# Reading a nanobody interface on a DUF1902 protein

The starting design was a 116-residue nanobody set against a DUF1902 domain-containing protein from Euryarchaeota. All structures and verdicts here came from computation, not from experiments or measured affinities.

Target sequence: MEVNVMLVRFNIFYYDEGWTARATDHGIITQGETIGELLDNIIEATELNFEDQIGQGEQITVTVTTEPVPDFILELDQADAEPLTQQFECQFKVDRNVKATSC

Starting nanobody: EVQLQASGGGLVQAGGSLRLSCAASRSSSYILSMGWYRQAPGKQRELVASIIGSRITKYPDSVKGRFAISRDNAENTVYLQMNSLKPEDTAVYYCNTVLLTGQQFWGQGTQVTVSS

Computed backbone of the complex, before any changes:
Amino acid sequence: MEVNVMLVRFNIFYYDEGWTARATDHGIITQGETIGELLDNIIEATELNFEDQIGQGEQITVTVTTEPVPDFILELDQADAEPLTQQFECQFKVDRNVKATSC
Amino acid sequence: EVQLQASGGGLVQAGGSLRLSCAASRSSSYILSMGWYRQAPGKQRELVASIIGSRITKYPDSVKGRFAISRDNAENTVYLQMNSLKPEDTAVYYCNTVLLTGQQFWGQGTQVTVSS
Repeated sequence: MEVNVMLVRFNIFYYDEGWTARATDHGIITQGETIGELLDNIIEATELNFEDQIGQGEQITVTVTTEPVPDFILELDQADAEPLTQQFECQFKVDRNVKATSC
Repeated sequence: EVQLQASGGGLVQAGGSLRLSCAASRSSSYILSMGWYRQAPGKQRELVASIIGSRITKYPDSVKGRFAISRDNAENTVYLQMNSLKPEDTAVYYCNTVLLTGQQFWGQGTQVTVSS
């Protein structure tokens, strides 16, 4: 049996007192008040979304990258919140034994 | 394609309450945000309430403390509870969704009329 490597890309943005993470290719969204909480929730959402694959020994590589607040949110809401300009990048693996490796 | 069906509008006296609902035809796992907007005759459409994901809500000052948005993920339904209604709240209320891809969909609108 071959071990498959799957890549899940989360883009994150800060808007109106919170972080939102989305993995559009997989229909995953999660949120957190802090980066730490957000990362914990990303791991949990990945485990839930790929529970069968992880249970079969597959390893999920997760990337987390900041994006600007999507224009459609700013334009529709006419938002007052100032978007964060600080960039964040992180990559880690989720499997049966190891949930995160480095950020 | 997402179809949105809004309901719950009507005529109410000032100080009264109404609850709007809007059902989406698609699973909530693909919906980034839901919201309510309103448009009175001769005015631009304005945000009334939005919810991003399940936790992040936003309201303009004109309705803050009187209106509350909530979302029922099991049925892909968003609600707007409107309390302490004023004649200036009279408008057509539209629900809106934004998918994870950024694609937007709008409901047909429901009339809310607040009499003095």

Numbering runs sequentially along each chain, with no antibody scheme. The nanobody straddled the target's strands and a helix. CDR2 lay along the strand carrying target Gln31, CDR3 reached target Arg22 and Thr24, and CDR1 sat over target Gly27, Ile29 and Phe72. Binder framework residues Tyr37, Leu47 and Trp106 met the helix at target Leu76 and Asp77.

Each round edited the binder and compared the result with the best design so far, called the reference.

## Between the strands and the helix

Round 1 tried Leu32Phe in CDR1, where the leucine lay against target Ile29 and Phe72. By the model, the variant was less likely to bind, and it was dropped. No reliable pose emerged. Phenylalanine is hydrophobic too, but its larger, rigid ring may have fitted poorly between strand and helix.

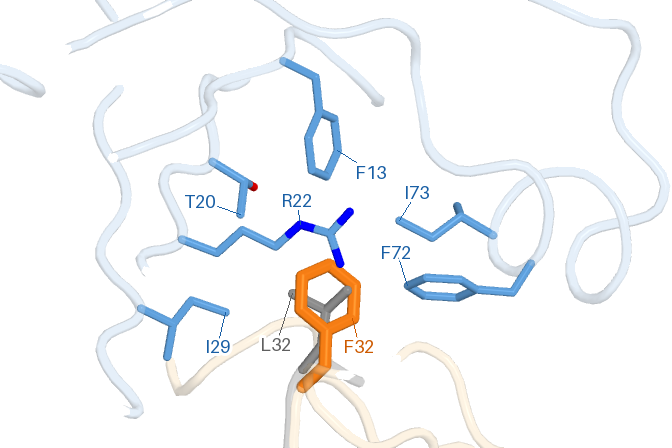
Leu32Phe near target Ile29, Phe72 and Ile73, with the old side chain gray, the new one orange and target residues blue. Each close-up shows one of several predicted models, with close polar atoms joined by dashes; only those that persist from model to model count as bonds in the text.

Round 2 moved to CDR2 with Ile52Gln + Lys58Tyr. Both original residues touched target Tyr15, while Ile52 also met target Ile73 and hydrogen-bonded to Gln31 through its backbone. The pair was predicted to be less likely to bind, so the reference stood. The model could not place it with confidence. A polar amide between two hydrophobic side chains was a plausible cost, though the tyrosine could also have been responsible.

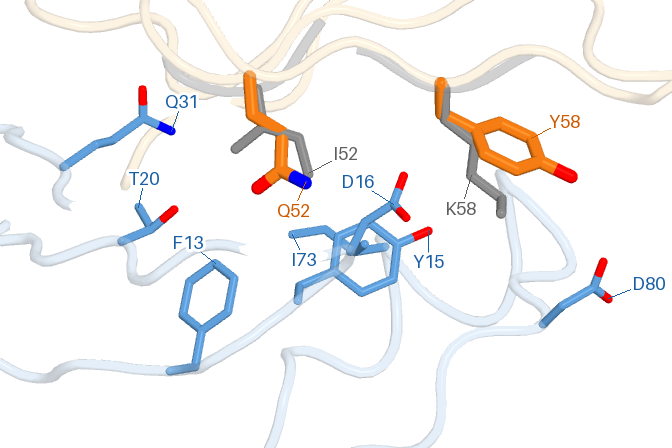
Ile52Gln + Lys58Tyr, overlaid on the reference near target Tyr15, Gln31 and Ile73.

In round 3, Leu32Val + Ser50Gly shortened the leucine beside target Ile29 and Phe72 and removed the serine hydroxyl bonded to target Asp77. The model judged binding less likely, and neither edit was kept. With the pose uncertain, either a gap in the hydrophobic contact or the missing hydrogen bond could have been the cause.

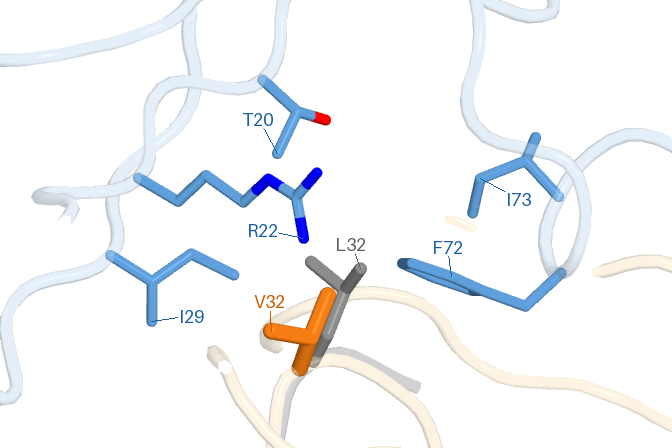
Leu32Val beside target Ile29, Phe72 and Ile73.

## CDR3 and its neighboring loops

Round 4 combined Val98Pro + Leu100Phe + Gly102Tyr. Val98 rested on target Phe72, which Gly102 only grazed. Leu100 touched target Thr24, Gly27 and Ile29, and made backbone hydrogen bonds to Arg22 and Thr24. This design came out less likely to bind in the model and was set aside. It had no dependable pose. A proline and two new rings may have been more than the short loop could accommodate.

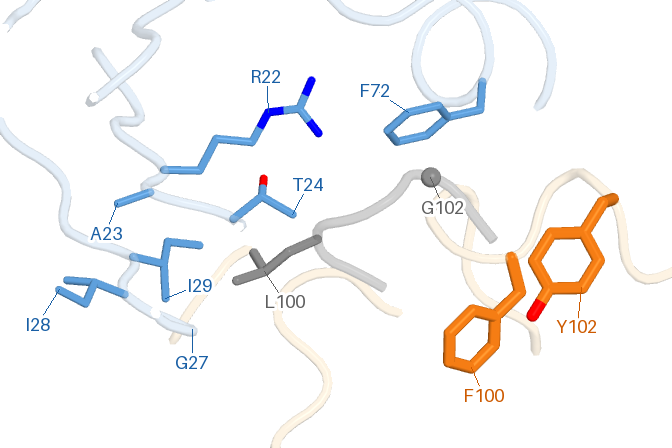
Leu100Phe and Gly102Tyr, overlaid on the reference near target Arg22, Thr24, Ile29 and Phe72.

Round 5 touched all three CDRs with Tyr30Ala + Arg55Val + Val98Ala. Tyr30 lay over target Gly27 and Val98 against Phe72. Arg55 leaned on target Gln31, hydrogen-bonded to it and formed a salt bridge with Glu37. The result was more likely to bind, by the model, and became the reference.

Both alanines kept their predecessors' partners, whereas Val55 held only a nonbonded contact with target Gln31. Binder Leu47 gained a backbone hydrogen bond to target Gln78, and binder Leu100 lost its bond to Thr24. Smaller side chains may have let the nanobody settle better, but no one edit could take the credit.

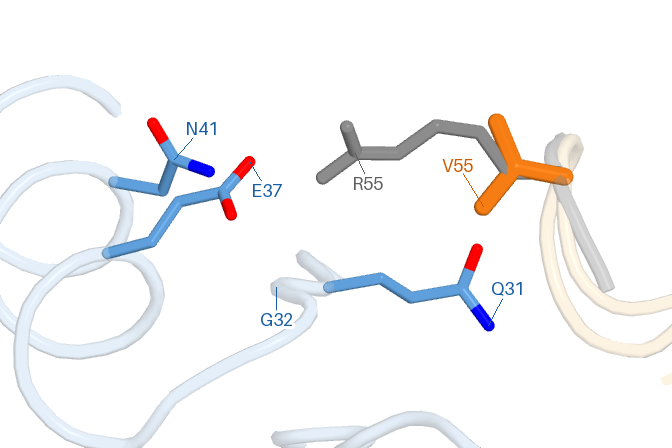
Arg55Val with target Gln31, Gly32, Glu37 and Asn41.

## CDR1 and CDR2 across the strands

Round 6 introduced Ala30Asp + Leu32Phe + Ile56Tyr. Ala30 touched target Gly27, Leu32 now met Ile29, Phe72 and Ile73, and Ile56 lay on Gly18 and Gln31. The model rated the variant far less likely to bind, and it was discarded. No trustworthy arrangement was found. Leu32Phe had already been unfavorable alone, and the aspartate may have added a penalty on this acidic target.

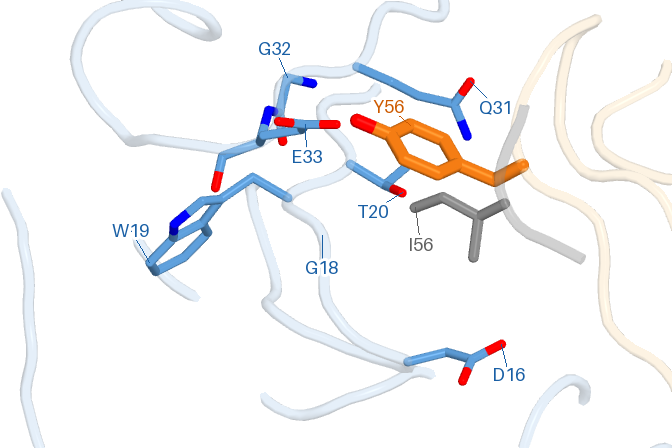
Ile56Tyr near target Asp16, Gly18 and Gln31.

Round 7 tested Leu32Asp + Ile52Thr + Leu100Tyr. Leu32 contacted target Ile29, Phe72 and Ile73. Ile52 contacted target Tyr15, Thr20 and Ile73, and Leu100 contacted Thr24 and Gly27; their backbones bonded to Gln31 and Arg22, respectively. Predicted binding became much less likely, leaving the reference in place. The pose was unresolved, but burying a carboxylate among hydrophobic residues is usually costly, which made Asp32 a natural suspect.

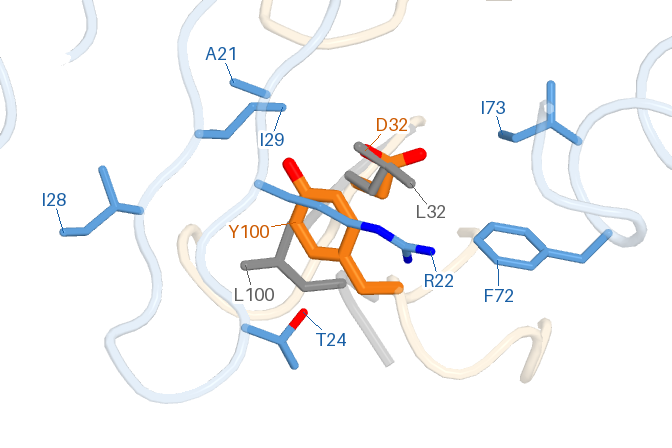
Leu32Asp and Leu100Tyr, overlaid on the reference near target Arg22, Thr24, Ile29 and Phe72.

Ser50Thr + Ile52Tyr came in round 8. The serine hydrogen-bonded to target Asp77, and the isoleucine sat among Tyr15, Thr20 and Ile73. According to the model, the pair was far less likely to bind, and it went no further. Its placement was unreliable. Threonine retains a hydroxyl, so crowding by its methyl group or by the tyrosine ring seemed a reasonable explanation.

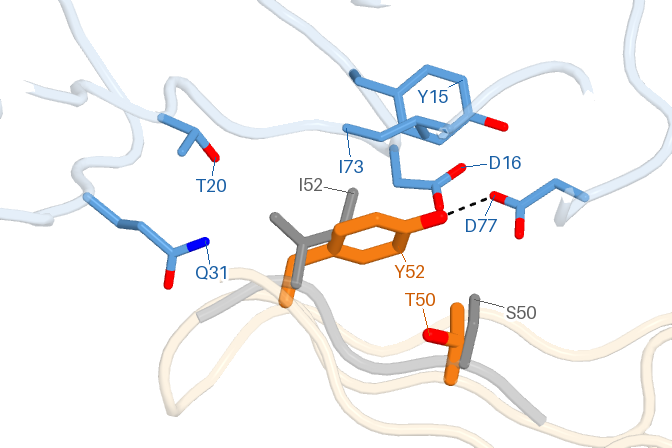
Ser50Thr + Ile52Tyr among target Tyr15, Thr20, Ile73 and Asp77.

Round 9 paired Gly53Asp + Leu100Phe. Gly53 just brushed target Ile29 and Gln31, while Leu100 lay against Thr24 and Gly27 with its backbone bonded to Arg22. This variant was much less likely to bind in the prediction and was rejected. It yielded no clear binding mode. Position 53 may have had little room for a side chain, or a ring at position 100 may again have been too bulky.

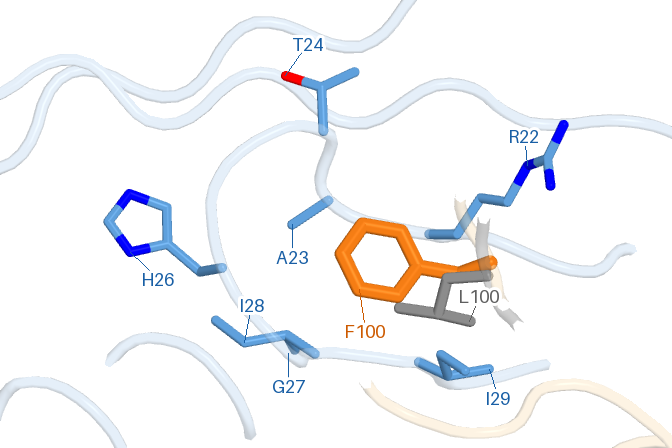
Leu100Phe near target Arg22, Thr24, Gly27 and Ile29.

Round 10 enlarged three residues with Ala30Ile + Ile52Phe + Gly53Tyr. Ala30 met target Gly27, Ile52 met Tyr15, Thr20 and Ile73, and Gly53 skimmed Ile29 and Gln31. The computed outcome was a design far less likely to bind, so the reference held. The model settled on no convincing pose. Adjacent rings may have pushed CDR2 off the strand and disrupted the backbone bond from position 52 to target Gln31.

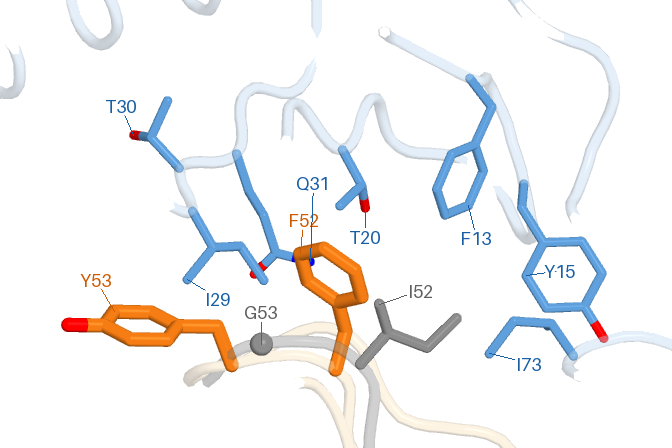
Ile52Phe and Gly53Tyr, overlaid on the reference near target Tyr15, Thr20, Ile29 and Gln31.

## Around the Gln31 strand and Arg22

Round 11 made Met34Trp + Val55Tyr. Met34 had no persistent target contact, and Val55 touched target Gln31. The model found the pair more likely to bind, and it took over as the reference.

Tyr55 stayed against target Gln31 and added a hydrogen bond to the backbone of Gly32. Trp34 still had no consistent partner on the target. Binder Leu100 regained target Ile29, while binder Ile52 and Trp106 lost Thr20 and Leu76, respectively. The new hydrogen bond may have helped, though the tryptophan could have acted indirectly by reshaping the nanobody.

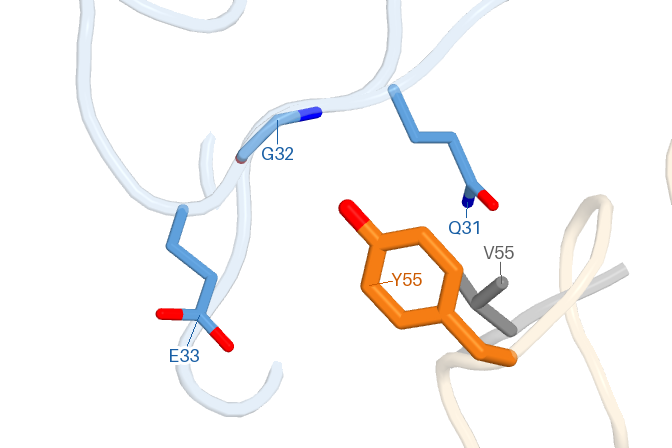
Val55Tyr alongside target Gln31, Gly32 and Glu33.

Round 12 brought Ser50Pro + Thr57Arg + Leu100Pro. Ser50 bonded to target Asp77, and Thr57 lightly touched Asp16. Leu100 lay against target Arg22, Thr24, Gly27 and Ile29, with its backbone bond to Arg22. By the model, binding was far less likely, and the edits were abandoned. No credible pose resulted. Proline has neither a hydroxyl nor a backbone NH, so it could have broken hydrogen bonds at both sites.

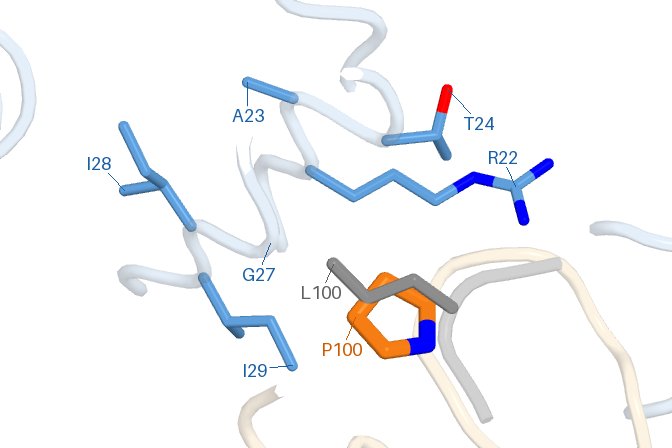
Leu100Pro beside target Arg22, Thr24, Gly27 and Ile29.

Round 13 tried Ser54Leu + Ile56His. Ser54 bonded to target Gln31 through its backbone, and Ile56 rested on Asp16 and Gly18. The variant was about as likely to bind as the reference, by the model, and was not adopted. Leu54 preserved the backbone bond, suggesting that the side chain there mattered little. His56 touched target Gly18 and Gln31 and hydrogen-bonded to the latter, and binder Tyr55 gained a backbone bond to Gln31. These extra bonds brought no evident benefit.

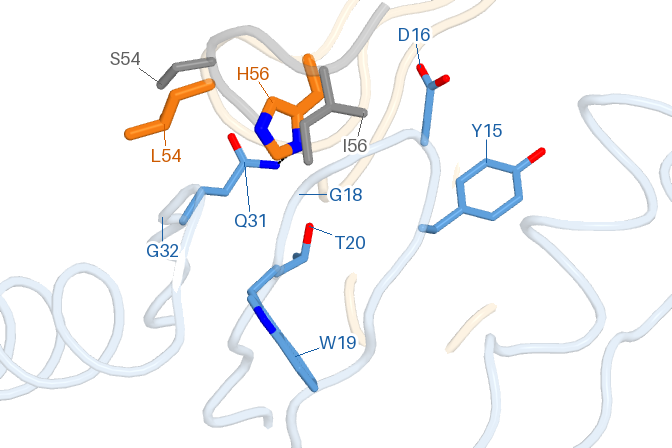
Ser54Leu + Ile56His near target Asp16, Gly18 and Gln31.

Round 14 made the single edit Leu100Val, at the residue touching target Arg22, Thr24, Gly27 and Ile29. It left the design more likely to bind, in the model's estimate, and was carried forward. Valine lost target Gly27 but kept the other partners and the backbone bond to Arg22. A compact, beta-branched residue favors an extended backbone, which may have suited this strand contact. That reading also fitted the poorer predictions for designs with rings or proline here.

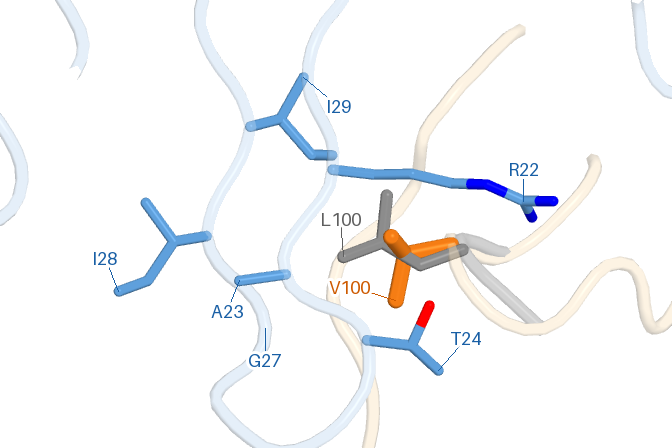
Leu100Val with target Arg22, Thr24, Gly27 and Ile29.

## CDR1 and the tip of CDR2

Round 15 combined Ala30Phe + Tyr55Arg. Ala30 sat over target Gly27, while Tyr55 lay on Gln31 and bonded to the Gly32 backbone. The design was less likely to bind, by the model, and the reference remained. The nanobody adopted a different pose, with Phe30 against target Tyr14 and Trp19, and Arg55 touching Asp40 and Ile43 and forming a salt bridge with Glu47. The contacts did not explain the move, since the starting design had carried both a ring at position 30 and Arg55.

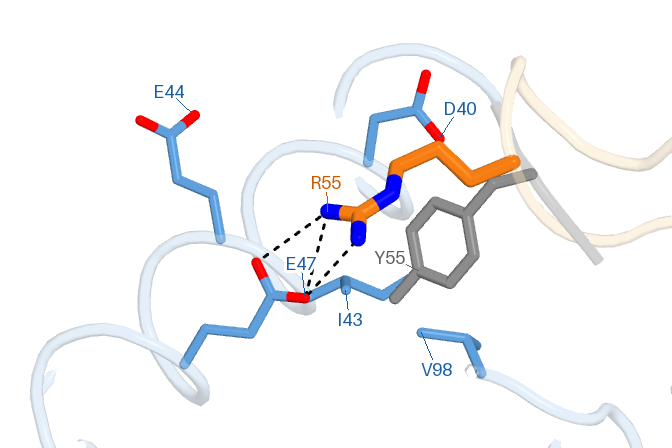
Tyr55Arg, with the two binders overlaid near target Asp40, Ile43 and Glu47.

Round 16 tested Ser33Ala + Tyr55Arg. Ser33 made only glancing contact with target Ile73 and Leu76, and Tyr55 still engaged Gln31 and Gly32. This pair was predicted to be more likely to bind and became the reference.

Ala33 rested against target Leu76, plausibly a better match for that hydrophobic side chain than a hydroxyl. Arg55 lay on target Gln31, bonded to it through the backbone and restored the Glu37 salt bridge. Binder Leu32 picked up target Ile73 and binder Leu47 picked up Gln78, while binder Tyr37 gave up its close fit against Leu76. Since Tyr55Arg appeared in both rounds 15 and 16, the accompanying edit at position 30 or 33 evidently made the difference between them.

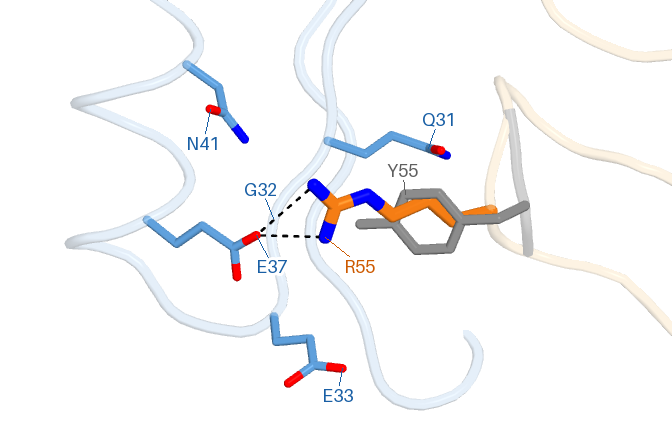
Tyr55Arg with target Gln31, Gly32 and Glu37.

## The whole interface

The round 16 design was the best overall. It had a confidently predicted interface and was far more likely to bind than the start, by the model. Its net edits were Tyr30Ala + Ser33Ala + Met34Trp + Val98Ala + Leu100Val, with position 55 back at arginine.

Final nanobody: EVQLQASGGGLVQAGGSLRLSCAASRSSSAILAWGWYRQAPGKQRELVASIIGSRITKYPDSVKGRFAISRDNAENTVYLQMNSLKPEDTAVYYCNTALVTGQQFWGQGTQVTVSS

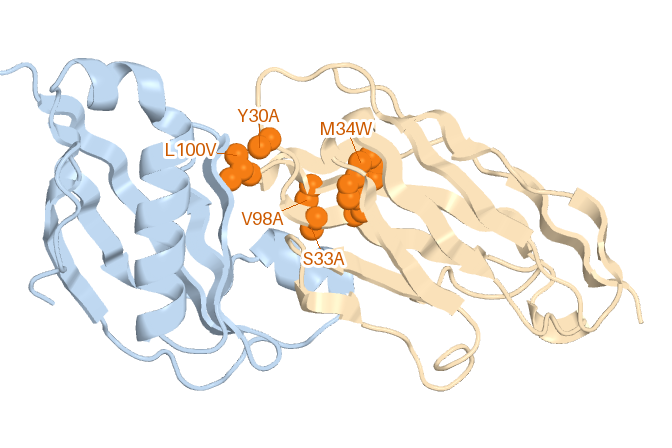
The final complex, with the target pale blue, the binder pale orange and side chains that differ from the start shown as orange spheres.

## What this target wants

The predictions favored modest aliphatic side chains at the center: binder Leu32 against target Ile29, Phe72 and Ile73, binder Ile52 against Tyr15 and Ile73, and binder Val100 against Arg22, Thr24 and Ile29. Alanines at binder positions 30, 33 and 98 suited target Gly27, Leu76 and Phe72, though none was tested alone.

Hydrogen bonds framed that core. The backbones of binder residues 52, 54 and 55 held target Gln31, and that of residue 100 held Arg22. Around the helix, binder Tyr37 bonded to target Leu76, Leu47 to Gln78, Ser50 and Lys58 to Asp77, and Gln104 to Glu75. Binder position 55 was more permissive, with valine, tyrosine and arginine each appearing in an improved design.

The predictions disfavored aromatic rings at binder positions 32, 52 and 100, polar replacements at 32 and 52, prolines at the interface, and the tested replacements for Ser50 and Gly53. Most of those warnings came from combined edits. The clearest lessons were the two isolated ones: the model preferred leucine to phenylalanine at position 32, and valine to leucine at position 100.